# Fitting an antibody to a DUF433 protein

This site on a DUF433 domain-containing protein from Bacteroidota poses a mixed chemical problem. Acidic side chains on helices sit beside loops that present hydrophobic groups, backbone hydrogen-bond partners and an arginine. An antibody Fv has to suit them all while making up for the water it displaces.

The target sequence: MNVHQVINIDNNILSGQPVFTGTRVPVDSLFDHLEAGVSLDEFLEDFPSVTKDQAVALLDMANKIVTSKDIAKLYEAVA

The starting Fv: VH: QVQLQQSGPRLVRPSQTLSLTCAISGDSRRIKLSYWNWIRQSPSRGLEWLGYTYYKYRWNNDYAVSVKSRITVNPDTSRNQFTLQLNSVTPEDTALYYCARSAEGYIIDYWGQGTLVTVSS VL: QSALTQPASVSGSPGQSITISCTGTSSDIWDGDLVSWYQQHPDKAPKVLLYYVSKRRSGVSSRFSGSKSGNTASLTISGLQAEDQADYHCSSDGEDDPTVFGGGTKLTVL

Here is the predicted structure of the unmutated complex.
Amino acid sequence: MNVHQVINIDNNILSGQPVFTGTRVPVDSLFDHLEAGVSLDEFLEDFPSVTKDQAVALLDMANKIVTSKDIAKLYEAVA
Amino acid sequence: QVQLQQSGPRLVRPSQTLSLTCAISGDSRRIKLSYWNWIRQSPSRGLEWLGYTYYKYRWNNDYAVSVKSRITVNPDTSRNQFTLQLNSVTPEDTALYYCARSAEGYIIDYWGQGTLVTVSS
Amino acid sequence: QSALTQPASVSGSPGQSITISCTGTSSDIWDGDLVSWYQQHPDKAPKVLLYYVSKRRSGVSSRFSGSKSGNTASLTISGLQAEDQADYHCSSDGEDDPTVFGGGTKLTVL
């Protein structure tokens, strides 16, 4: 699954916040739910327009970023 | 899942403040993950969205233009509830009031039982 | 602020298909896909049937379907049954308010 199948940025959707493609659900909502102890399956019940494949792909993208050897540079750039 | 239980007075006099409480039970994890709405229904106007509160870095509000000058929606996370205050009511505010939960502000999937509020002398 | 217009009433006989329309007053409101439909039986709170125009809430019969064309959304109930007699409300995002409702449609099953 490529990035454009998972993340969409369009200024006409939530003022350009990153959303799951084909939805108006912000991608950070997945992280907010998991951080609150709401499971992935429970999140998908709340946001049924988001597919499991999209959610897992987002988690995989985040994992690749945080496990890269350049993570210290990336963290300082966004902090 | 989430359940909503409403309470508050059923009779309010004109010019007073209408105050209603909605107690949230079932799943407290979703309190900061949801939009907590007030919606009213009358024969003349049908369903009318009044406002919601939601958490994004802090508690935020958005109110219907028609009531924006008179309405306050307040969360109370210590008691797992949220409140409606509607100031300066008139008989035209007589309606069946619902509290409701929505995900991202557009799927209203859990509704309270409704409270019929009459505004009259 | 934009309004959503629904017919006041619709009727049909058991087994028929009926369609309830929901028309926005501004095409800007219908750029998105945030149309929802609610069923409300007497003395009950509304219950969401459809969202995102055509997606059914879990447990909702496939007899309920939704579509959108231009600034008009439609709820279609096929194989009409007596228990479908209820009020039906559409909703969408508005220009100023994040949620606006149509005026409601009373469905009578003859």
């Amino acid at each position: 699954m490529n990035v454009h199948q998972v993340i969409n940025i369009d200024n006409n959707i939530l003022s350009g916040q990153p959303v799951f493609t084909g939805t108006r659900v912000p991608v950070d909502s997945l992280f907010d739910h998991l951080e609150a102890g709401v499971s992935l399956d429970e999140f998908l019940e709340d946001f049924p327009s988001v597919t499991k494949d999209q959610a897992v792909a987002l988690l995989d993208m985040a994992n690749k970023i945080v496990t890269s050897k350049d993570i210290a540079k990336l963290y300082e750039a966004v902090a | 899942q989430v359940q909503l239980q409403q309470s508050g007075p059923r009779l309010v006099r004109p010019s007073q403040t209408l105050s209603l409480t909605c107690a949230i039970s079932g799943d407290s994890r979703r309190i900061k993950l949801s939009y907590w709405n007030w919606i009213r229904q009358s024969p003349s106007r049908g369903l009318e969205w009044l406002g919601y509160t939601y958490y994004k870095y802090r508690w935020n509000n958005d109110y219907a233009v028609s009531v924006k000058s008179r309405i306050t929606v307040n969360p109370d996370t210590s008691r797992n509830q949220f409140t409606l205050q509607l100031n300066s009511v008139t008989p035209e505010d007589t309606a069946l009031y619902y509290c409701a939960r929505s995900a991202e502000g557009y799927i209203i999937d859990y509704w309270g039982q409704g409270t019929l509020v009459t505004v009259s002398s | 602020q934009s309004a959503l217009t629904q017919p006041a009433s619709v009727s049909g006989s058991p087994g028929q298909s009926i369609t309830i329309s929901c028309t926005g007053t501004s095409s800007d409101i219908w750029d998105g896909d945030l149309v929802s439909w609610y069923q409300q039986h007497p003395d009950k709170a509304p219950k969401v049937l459809l969202y995102y125009v055509s997606k059914r809430r879990s447990g909702v019969s496939s007899r309920f379907s939704g579509s959108k064309s231009g600034n008009t959304a439609s709820l279609t109930i096929s194989g009409l049954q007596a228990e479908d007699q209820a009020d039906y409300h559409c909703s969408s995002d508005g220009e100023d308010d994040p949620t606006v409702f149509g005026g409601g449609t009373k469905l009578t099953v003859l």

Nothing here is measured: every structure and outcome is a computed prediction. Residues are numbered sequentially along each chain, not by an antibody convention. Each variant is built on the best design so far and compared with it.

## CDR-H1 and CDR-L1

The first variant changes heavy-chain leucine 33 to methionine, light-chain aspartate 33 to serine and light-chain leucine 34 to phenylalanine. Heavy-chain Leu33 rests against target Asp32 and His33, light-chain Leu34 lies against target Arg24, and light-chain Asp33 has no steady partner.

The prediction is far looser binding, so the starting design stays. No reliable pose emerges, and the loss cannot be assigned to any one replacement.

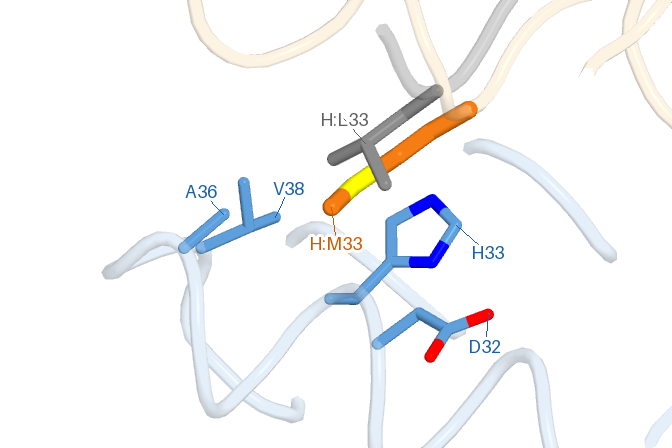
Heavy-chain leucine 33 (gray) to methionine (orange), with target Asp32, His33, Ala36 and Val38 in blue. Only one of the repeated predictions is pictured each time, with dashes for its possible hydrogen bonds; the text follows the consensus of the predictions, so the two can differ.

## CDR-H3 and its neighbors

Next comes heavy-chain isoleucine 108 to phenylalanine, at a CDR-H3 position with no lasting target contact. Predicted binding is essentially unchanged, and isoleucine stays. The ring finds no partner either, which probably explains the indifference.

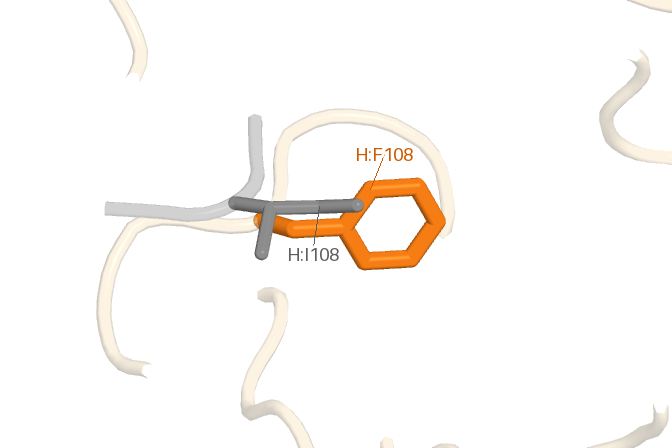
Heavy-chain isoleucine 108 to phenylalanine, with no target residue close enough to draw.

Another variant combines heavy-chain serine 28 to proline and tyrosine 106 to glutamate with light-chain glycine 32 to aspartate and aspartate 93 to leucine. Of the old residues, only Tyr106 in CDR-H3 reaches the target, grazing Arg24 and Val25.

With these replacements, the modelled antibody appears to bind more tightly, and all four are kept. Pro28 makes no steady contact, while the other three each brush target Arg24. Placing acids near that arginine may help, but no replacement is tested alone.

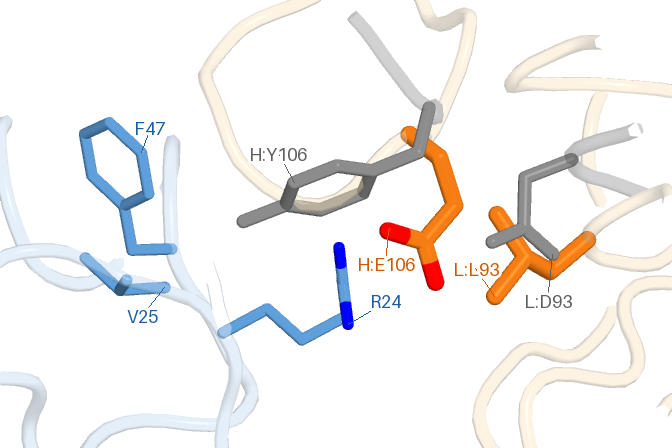
Heavy-chain tyrosine 106 to glutamate and light-chain aspartate 93 to leucine, with target Arg24, Val25 and Phe47.

## CDR-H1 beside target Glu42

Heavy-chain arginine 29 to glutamine alters a residue that forms a salt bridge with target Glu42, lies against Gly37 and Val38, and hydrogen-bonds to the Gly37 backbone.

The expected effect on affinity is detrimental, so arginine stays. Glutamine only skims target Ala36. Losing the arginine's charge and reach plausibly costs binding in this particular design, where no new contact compensates.

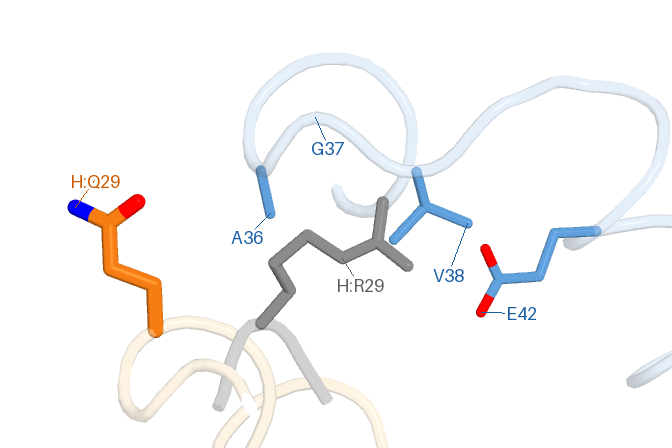
Heavy-chain arginine 29 to glutamine, with target Ala36, Gly37, Val38 and Glu42.

## Around target Pro48 and Ser49

Heavy-chain tyrosine 57 to serine comes together with light-chain lysine 55 to arginine and glutamate 95 to aspartate. Lys55, in CDR-L2, just reaches target Ser49, and the other two have no steady contact.

Following these replacements, the antibody is predicted to bind more strongly, and all three carry forward. Light-chain Arg55 hydrogen-bonds to the backbone of target Ser49, while the other two remain unengaged. Arginine's broad guanidinium group suits backbone carbonyls, though its share of the gain is not isolated.

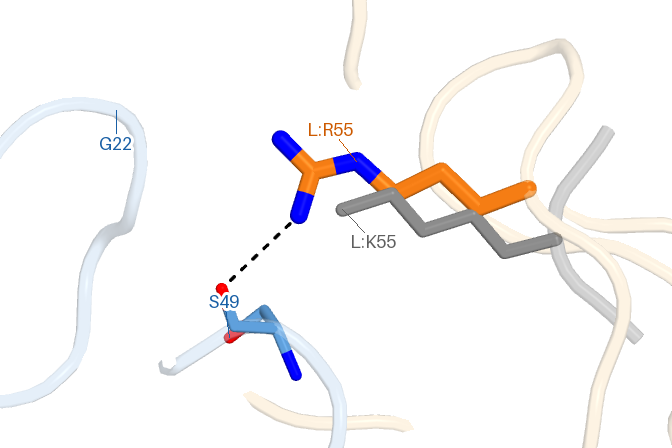
Light-chain lysine 55 to arginine, with target Gly22 and Ser49.

In CDR-H3, heavy-chain isoleucine 107 to proline replaces a side chain that leans on target Pro48. The prediction is far tighter binding, and proline joins the best design so far.

Proline itself has no steady target contact. Elsewhere, light-chain Arg55 gains a hydrogen bond to the backbone of target Gly22, and heavy-chain Ala103 loses contact with target Asp46. These shifts hardly explain so large a gain. Proline restricts the backbone, so it may hold the loop in a shape that fits.

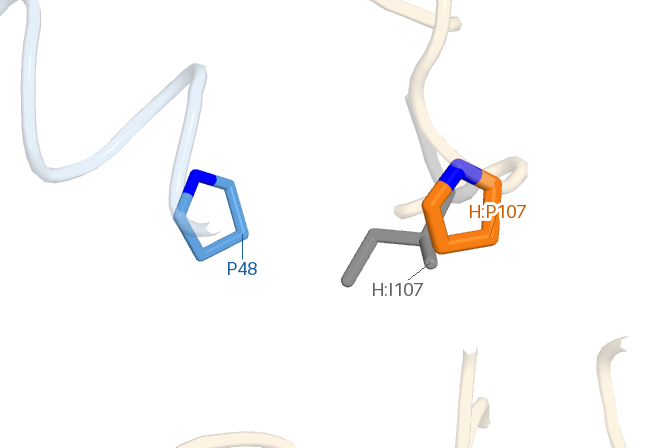
Heavy-chain isoleucine 107 to proline, with target Pro48.

A light-chain variant changes isoleucine 29 to aspartate, arginine 55 to phenylalanine, arginine 57 to proline and leucine 93 to aspartate. Ile29 has no steady partner, Arg55 bonds to the backbone of target Gly22 and Ser49, Arg57 grazes target Glu45 and Pro48, and Leu93 now rests on target Arg24.

Computed binding stays about the same, and the variant is set aside. Phe55 lies against target Pro48 and Ser49, Pro57 brushes Pro48, and neither aspartate engages. Light-chain Tyr51 leaves target Pro48 for a backbone hydrogen bond at Ser49, and heavy-chain Arg30 gains one at target Glu42. Gains and losses may cancel.

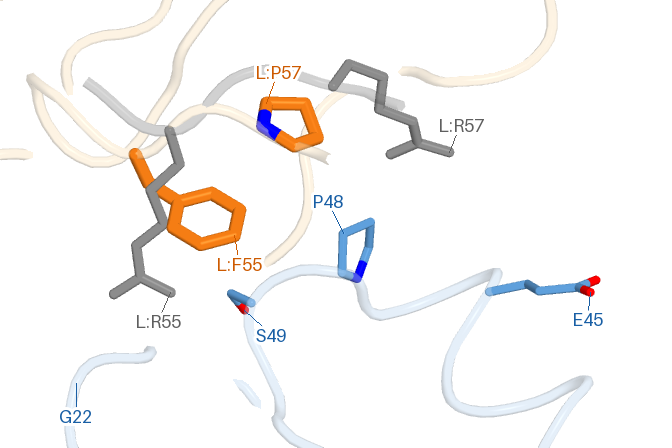
Light-chain arginine 55 to phenylalanine and arginine 57 to proline, with target Gly22, Glu45, Pro48 and Ser49.

Heavy-chain arginine 101 to threonine accompanies light-chain leucine 34 to histidine, tyrosine 51 to serine and tyrosine 52 to phenylalanine. Arg101 forms a salt bridge with target Asp46, and Leu34 touches target Arg24. Framework Tyr51 covers target Pro48 and Ser49, while Tyr52 in CDR-L2 covers target Thr23 and Ser49. The tyrosines also hydrogen-bond to the target backbone, at Pro48 and Arg24 respectively.

With this set, the modelled antibody appears to bind less tightly, and nothing is kept. Thr101 and Ser51 lose contact, Phe52 meets only target Gly22, and His34 stays on target Arg24. The missing salt bridge and hydrogen bonds probably outweigh some new packing elsewhere.

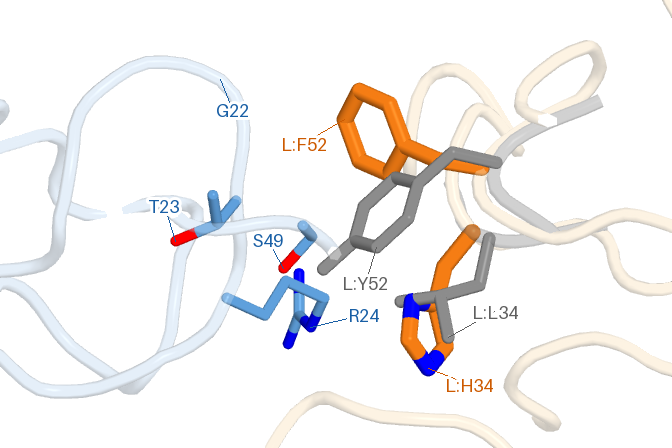
Light-chain tyrosine 52 to phenylalanine and leucine 34 to histidine, with target Gly22, Thr23, Arg24 and Ser49.

## Around target Asp46 and Phe47

The next variant takes heavy-chain arginine 30 to serine and lysine 56 to histidine, plus light-chain arginine 57 to leucine. Arg30, in CDR-H1, forms a salt bridge with target Asp46. Lys56 by now only grazes target Gln17 and Pro26, and Arg57 skims target Glu45 and Pro48.

The predicted effect on affinity is unfavorable, so the variant is dropped. Ser30 and His56 hold no contact, while Leu57 settles against target Pro48. Heavy-chain Arg29 also lets go of target Gly37, so a weakened CDR-H1 grip is a plausible cause.

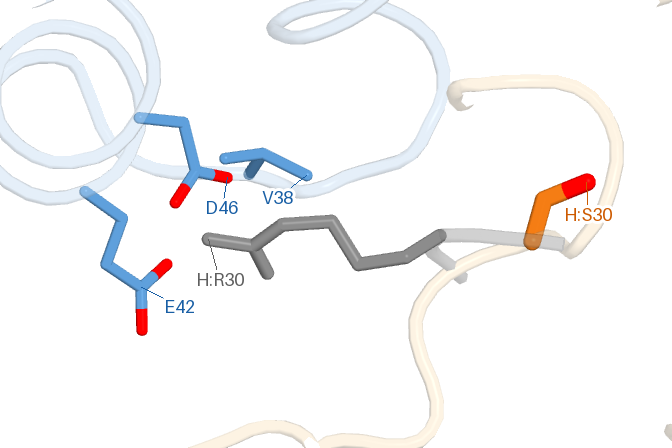
Heavy-chain arginine 30 to serine, with target Val38, Glu42 and Asp46.

Heavy-chain arginine 30 to glycine, glycine 105 to serine and glutamate 106 to tyrosine come with light-chain leucine 34 to aspartate. Arg30 pairs with target Asp46, Gly105 brushes target Arg24 and Val25, and Leu34 rests on Arg24. Glu106 now nestles among target Val25, Phe47, Pro48 and Ser49, hydrogen-bonding to that serine's backbone and side chain.

Following these replacements, the antibody is expected to bind far more weakly, and none is retained. There is no dependable pose to read, but losing polar anchors in two loops may be responsible.

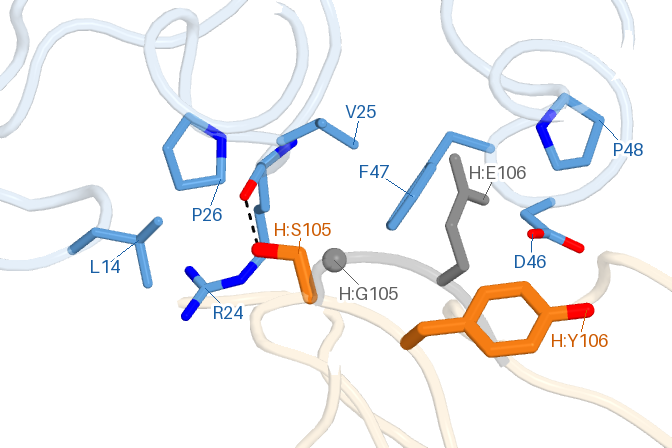
Heavy-chain glutamate 106 to tyrosine and glycine 105 to serine, with target residues including Arg24, Val25, Phe47 and Pro48.

Heavy-chain arginine 29 to asparagine revisits the residue that holds target Gly37, Val38 and Glu42. Predicted binding is probably indistinguishable from that of the best design so far, and arginine stays.

Asparagine makes no steady contact. However, heavy-chain Arg30 switches its salt bridge from target Asp46 to Glu42, while heavy-chain Leu33 and Arg101 gain packing against target Ala36 and Asp46 respectively. Neighbors may compensate here in a way not seen with glutamine, which was tried in an earlier design.

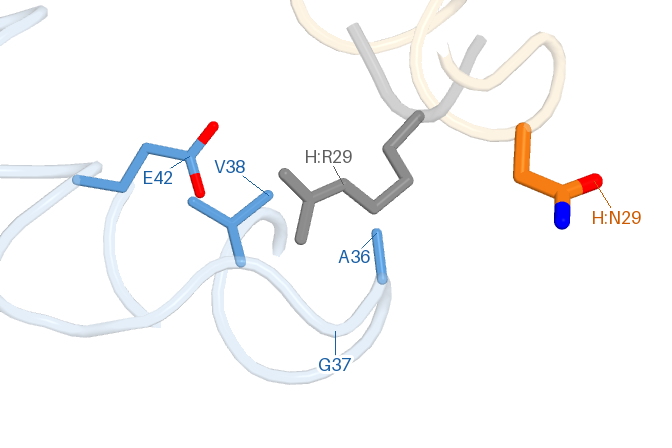
Heavy-chain arginine 29 to asparagine, with target Ala36, Gly37, Val38 and Glu42.

Another combination is heavy-chain arginine 30 to glycine, alanine 103 to glycine and glutamate 106 to tyrosine, with light-chain arginine 55 to lysine. Arg30 pairs with target Asp46, Ala103 touches target Phe47, and Glu106 and Arg55 both bond to target Ser49.

Computed binding deteriorates sharply, and the variant is discarded. Its pose is too uncertain to assign contacts. Beyond the bonds at stake, two added glycines could make the loops too flexible.

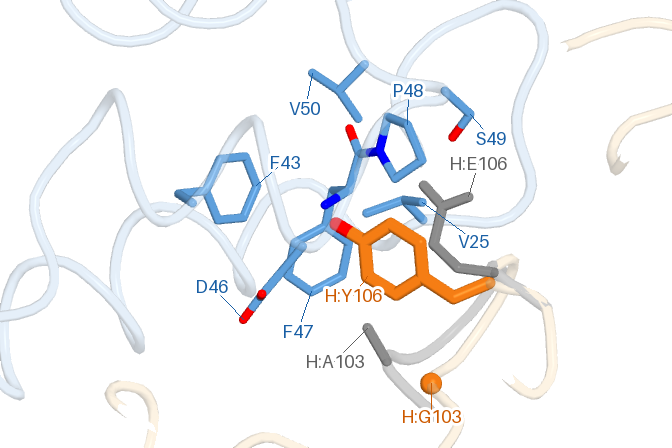
Heavy-chain glutamate 106 to tyrosine and alanine 103 to glycine, laid onto the earlier design's pose beside target Val25, Asp46, Phe47 and Ser49.

Heavy-chain arginine 29 to glutamine, glutamate 104 to leucine and glutamate 106 to arginine are joined by light-chain leucine 34 to tryptophan. On the target, the old residues meet Glu42, Pro26, the Ser49 loop and Arg24 respectively.

With these changes, the modelled antibody appears to bind far less tightly, and none carries forward. No trustworthy pose results. Reversing a charge near target Arg24 and adding bulk could both contribute.

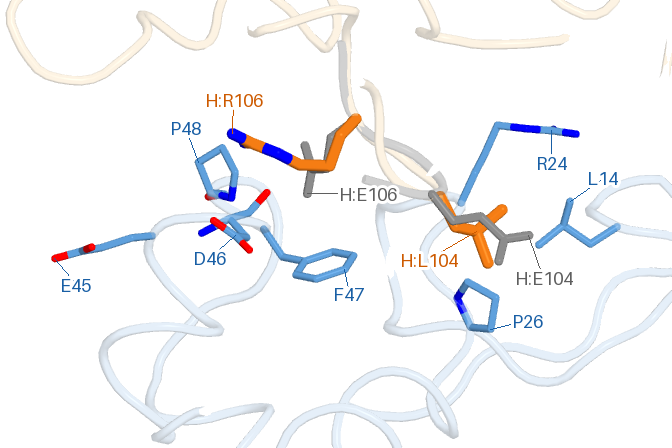
Heavy-chain glutamate 106 to arginine and glutamate 104 to leucine, laid onto the earlier design's pose beside target Arg24, Pro26, Phe47 and Pro48.

Heavy-chain arginine 30 to glycine, glycine 105 to aspartate and glutamate 106 to tyrosine are paired with light-chain arginine 55 to lysine. Arg30 bridges to target Asp46, Gly105 skims target Arg24 and Val25, and Glu106 and Arg55 hold target Ser49.

The expected effect on affinity is strongly detrimental, and the best design so far stands. Again the pose is unresolved. All three variants combining heavy-chain Gly30 and Tyr106 fare very poorly, which casts suspicion on that pair without separating their effects.

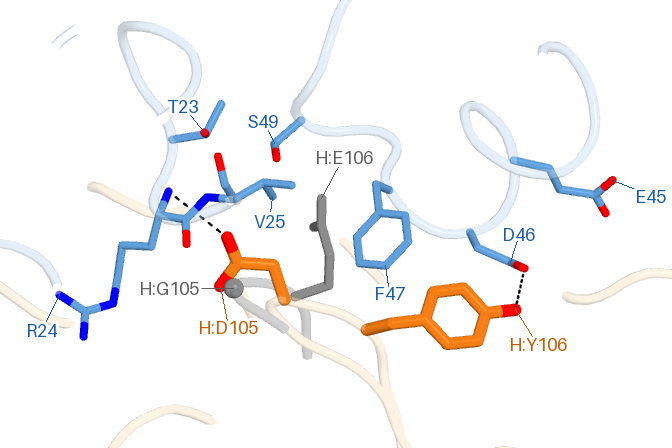
Heavy-chain glutamate 106 to tyrosine and glycine 105 to aspartate, with target residues including Arg24, Val25, Phe47 and Ser49.

## CDR-L2 beside target Glu45

Light-chain arginine 57 to glutamine changes a residue in glancing contact with target Glu45 and Pro48. Following this replacement, the antibody is predicted to bind about as strongly as before, and arginine stays. Glutamine still brushes Pro48, suggesting that the charge here contributes little.

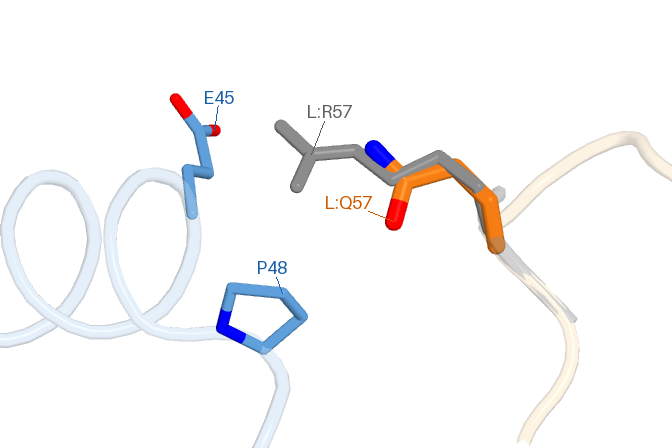
Light-chain arginine 57 to glutamine, with target Glu45 and Pro48.

## The whole interface

The best design overall is the one that introduces heavy-chain Pro107, and it is predicted to bind far better than the start. It also carries heavy-chain Pro28, Ser57 and Glu106, and light-chain Asp32, Arg55, Leu93 and Asp95.

Its sequence: VH: QVQLQQSGPRLVRPSQTLSLTCAISGDPRRIKLSYWNWIRQSPSRGLEWLGYTYYKSRWNNDYAVSVKSRITVNPDTSRNQFTLQLNSVTPEDTALYYCARSAEGEPIDYWGQGTLVTVSS VL: QSALTQPASVSGSPGQSITISCTGTSSDIWDDDLVSWYQQHPDKAPKVLLYYVSRRRSGVSSRFSGSKSGNTASLTISGLQAEDQADYHCSSLGDDDPTVFGGGTKLTVL

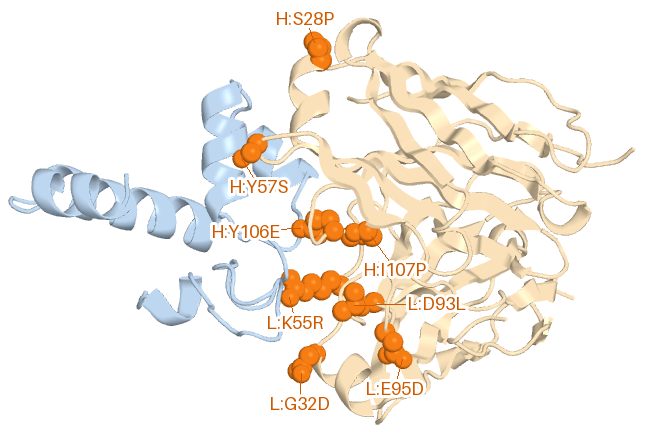
The whole final complex, with the target pale blue, the antibody pale orange and side chains that differ from the start as orange spheres.

The predictions favor positive charge facing the target's acids, with heavy-chain Arg30 and Arg101 at target Asp46. Heavy-chain Arg29 serves target Glu42, though a neighbor may cover for it. In heavy-chain CDR-H3, they favor proline at 107, the clearest single gain, beside a glutamate at 106 that can hydrogen-bond to target Ser49.

On the light chain, the favored Tyr51, Tyr52 and Arg55 offer hydrogen bonds to the target's loop backbone, although phenylalanine at 55 is tolerated in one combination. Packing completes the site: heavy-chain Leu33 on target Asp32 and His33, heavy-chain Ala103 and Glu104 on target Phe47 and Pro26, and light-chain Leu34 and Leu93 on target Arg24.

Heavy-chain 108 and light-chain 57 look more forgiving. The predictions discourage shortening heavy-chain Arg30 or Arg101, putting tyrosine or arginine at heavy-chain 106, and replacing light-chain Leu34, Tyr51 or Tyr52, though each of these warnings comes from variants with several replacements at once.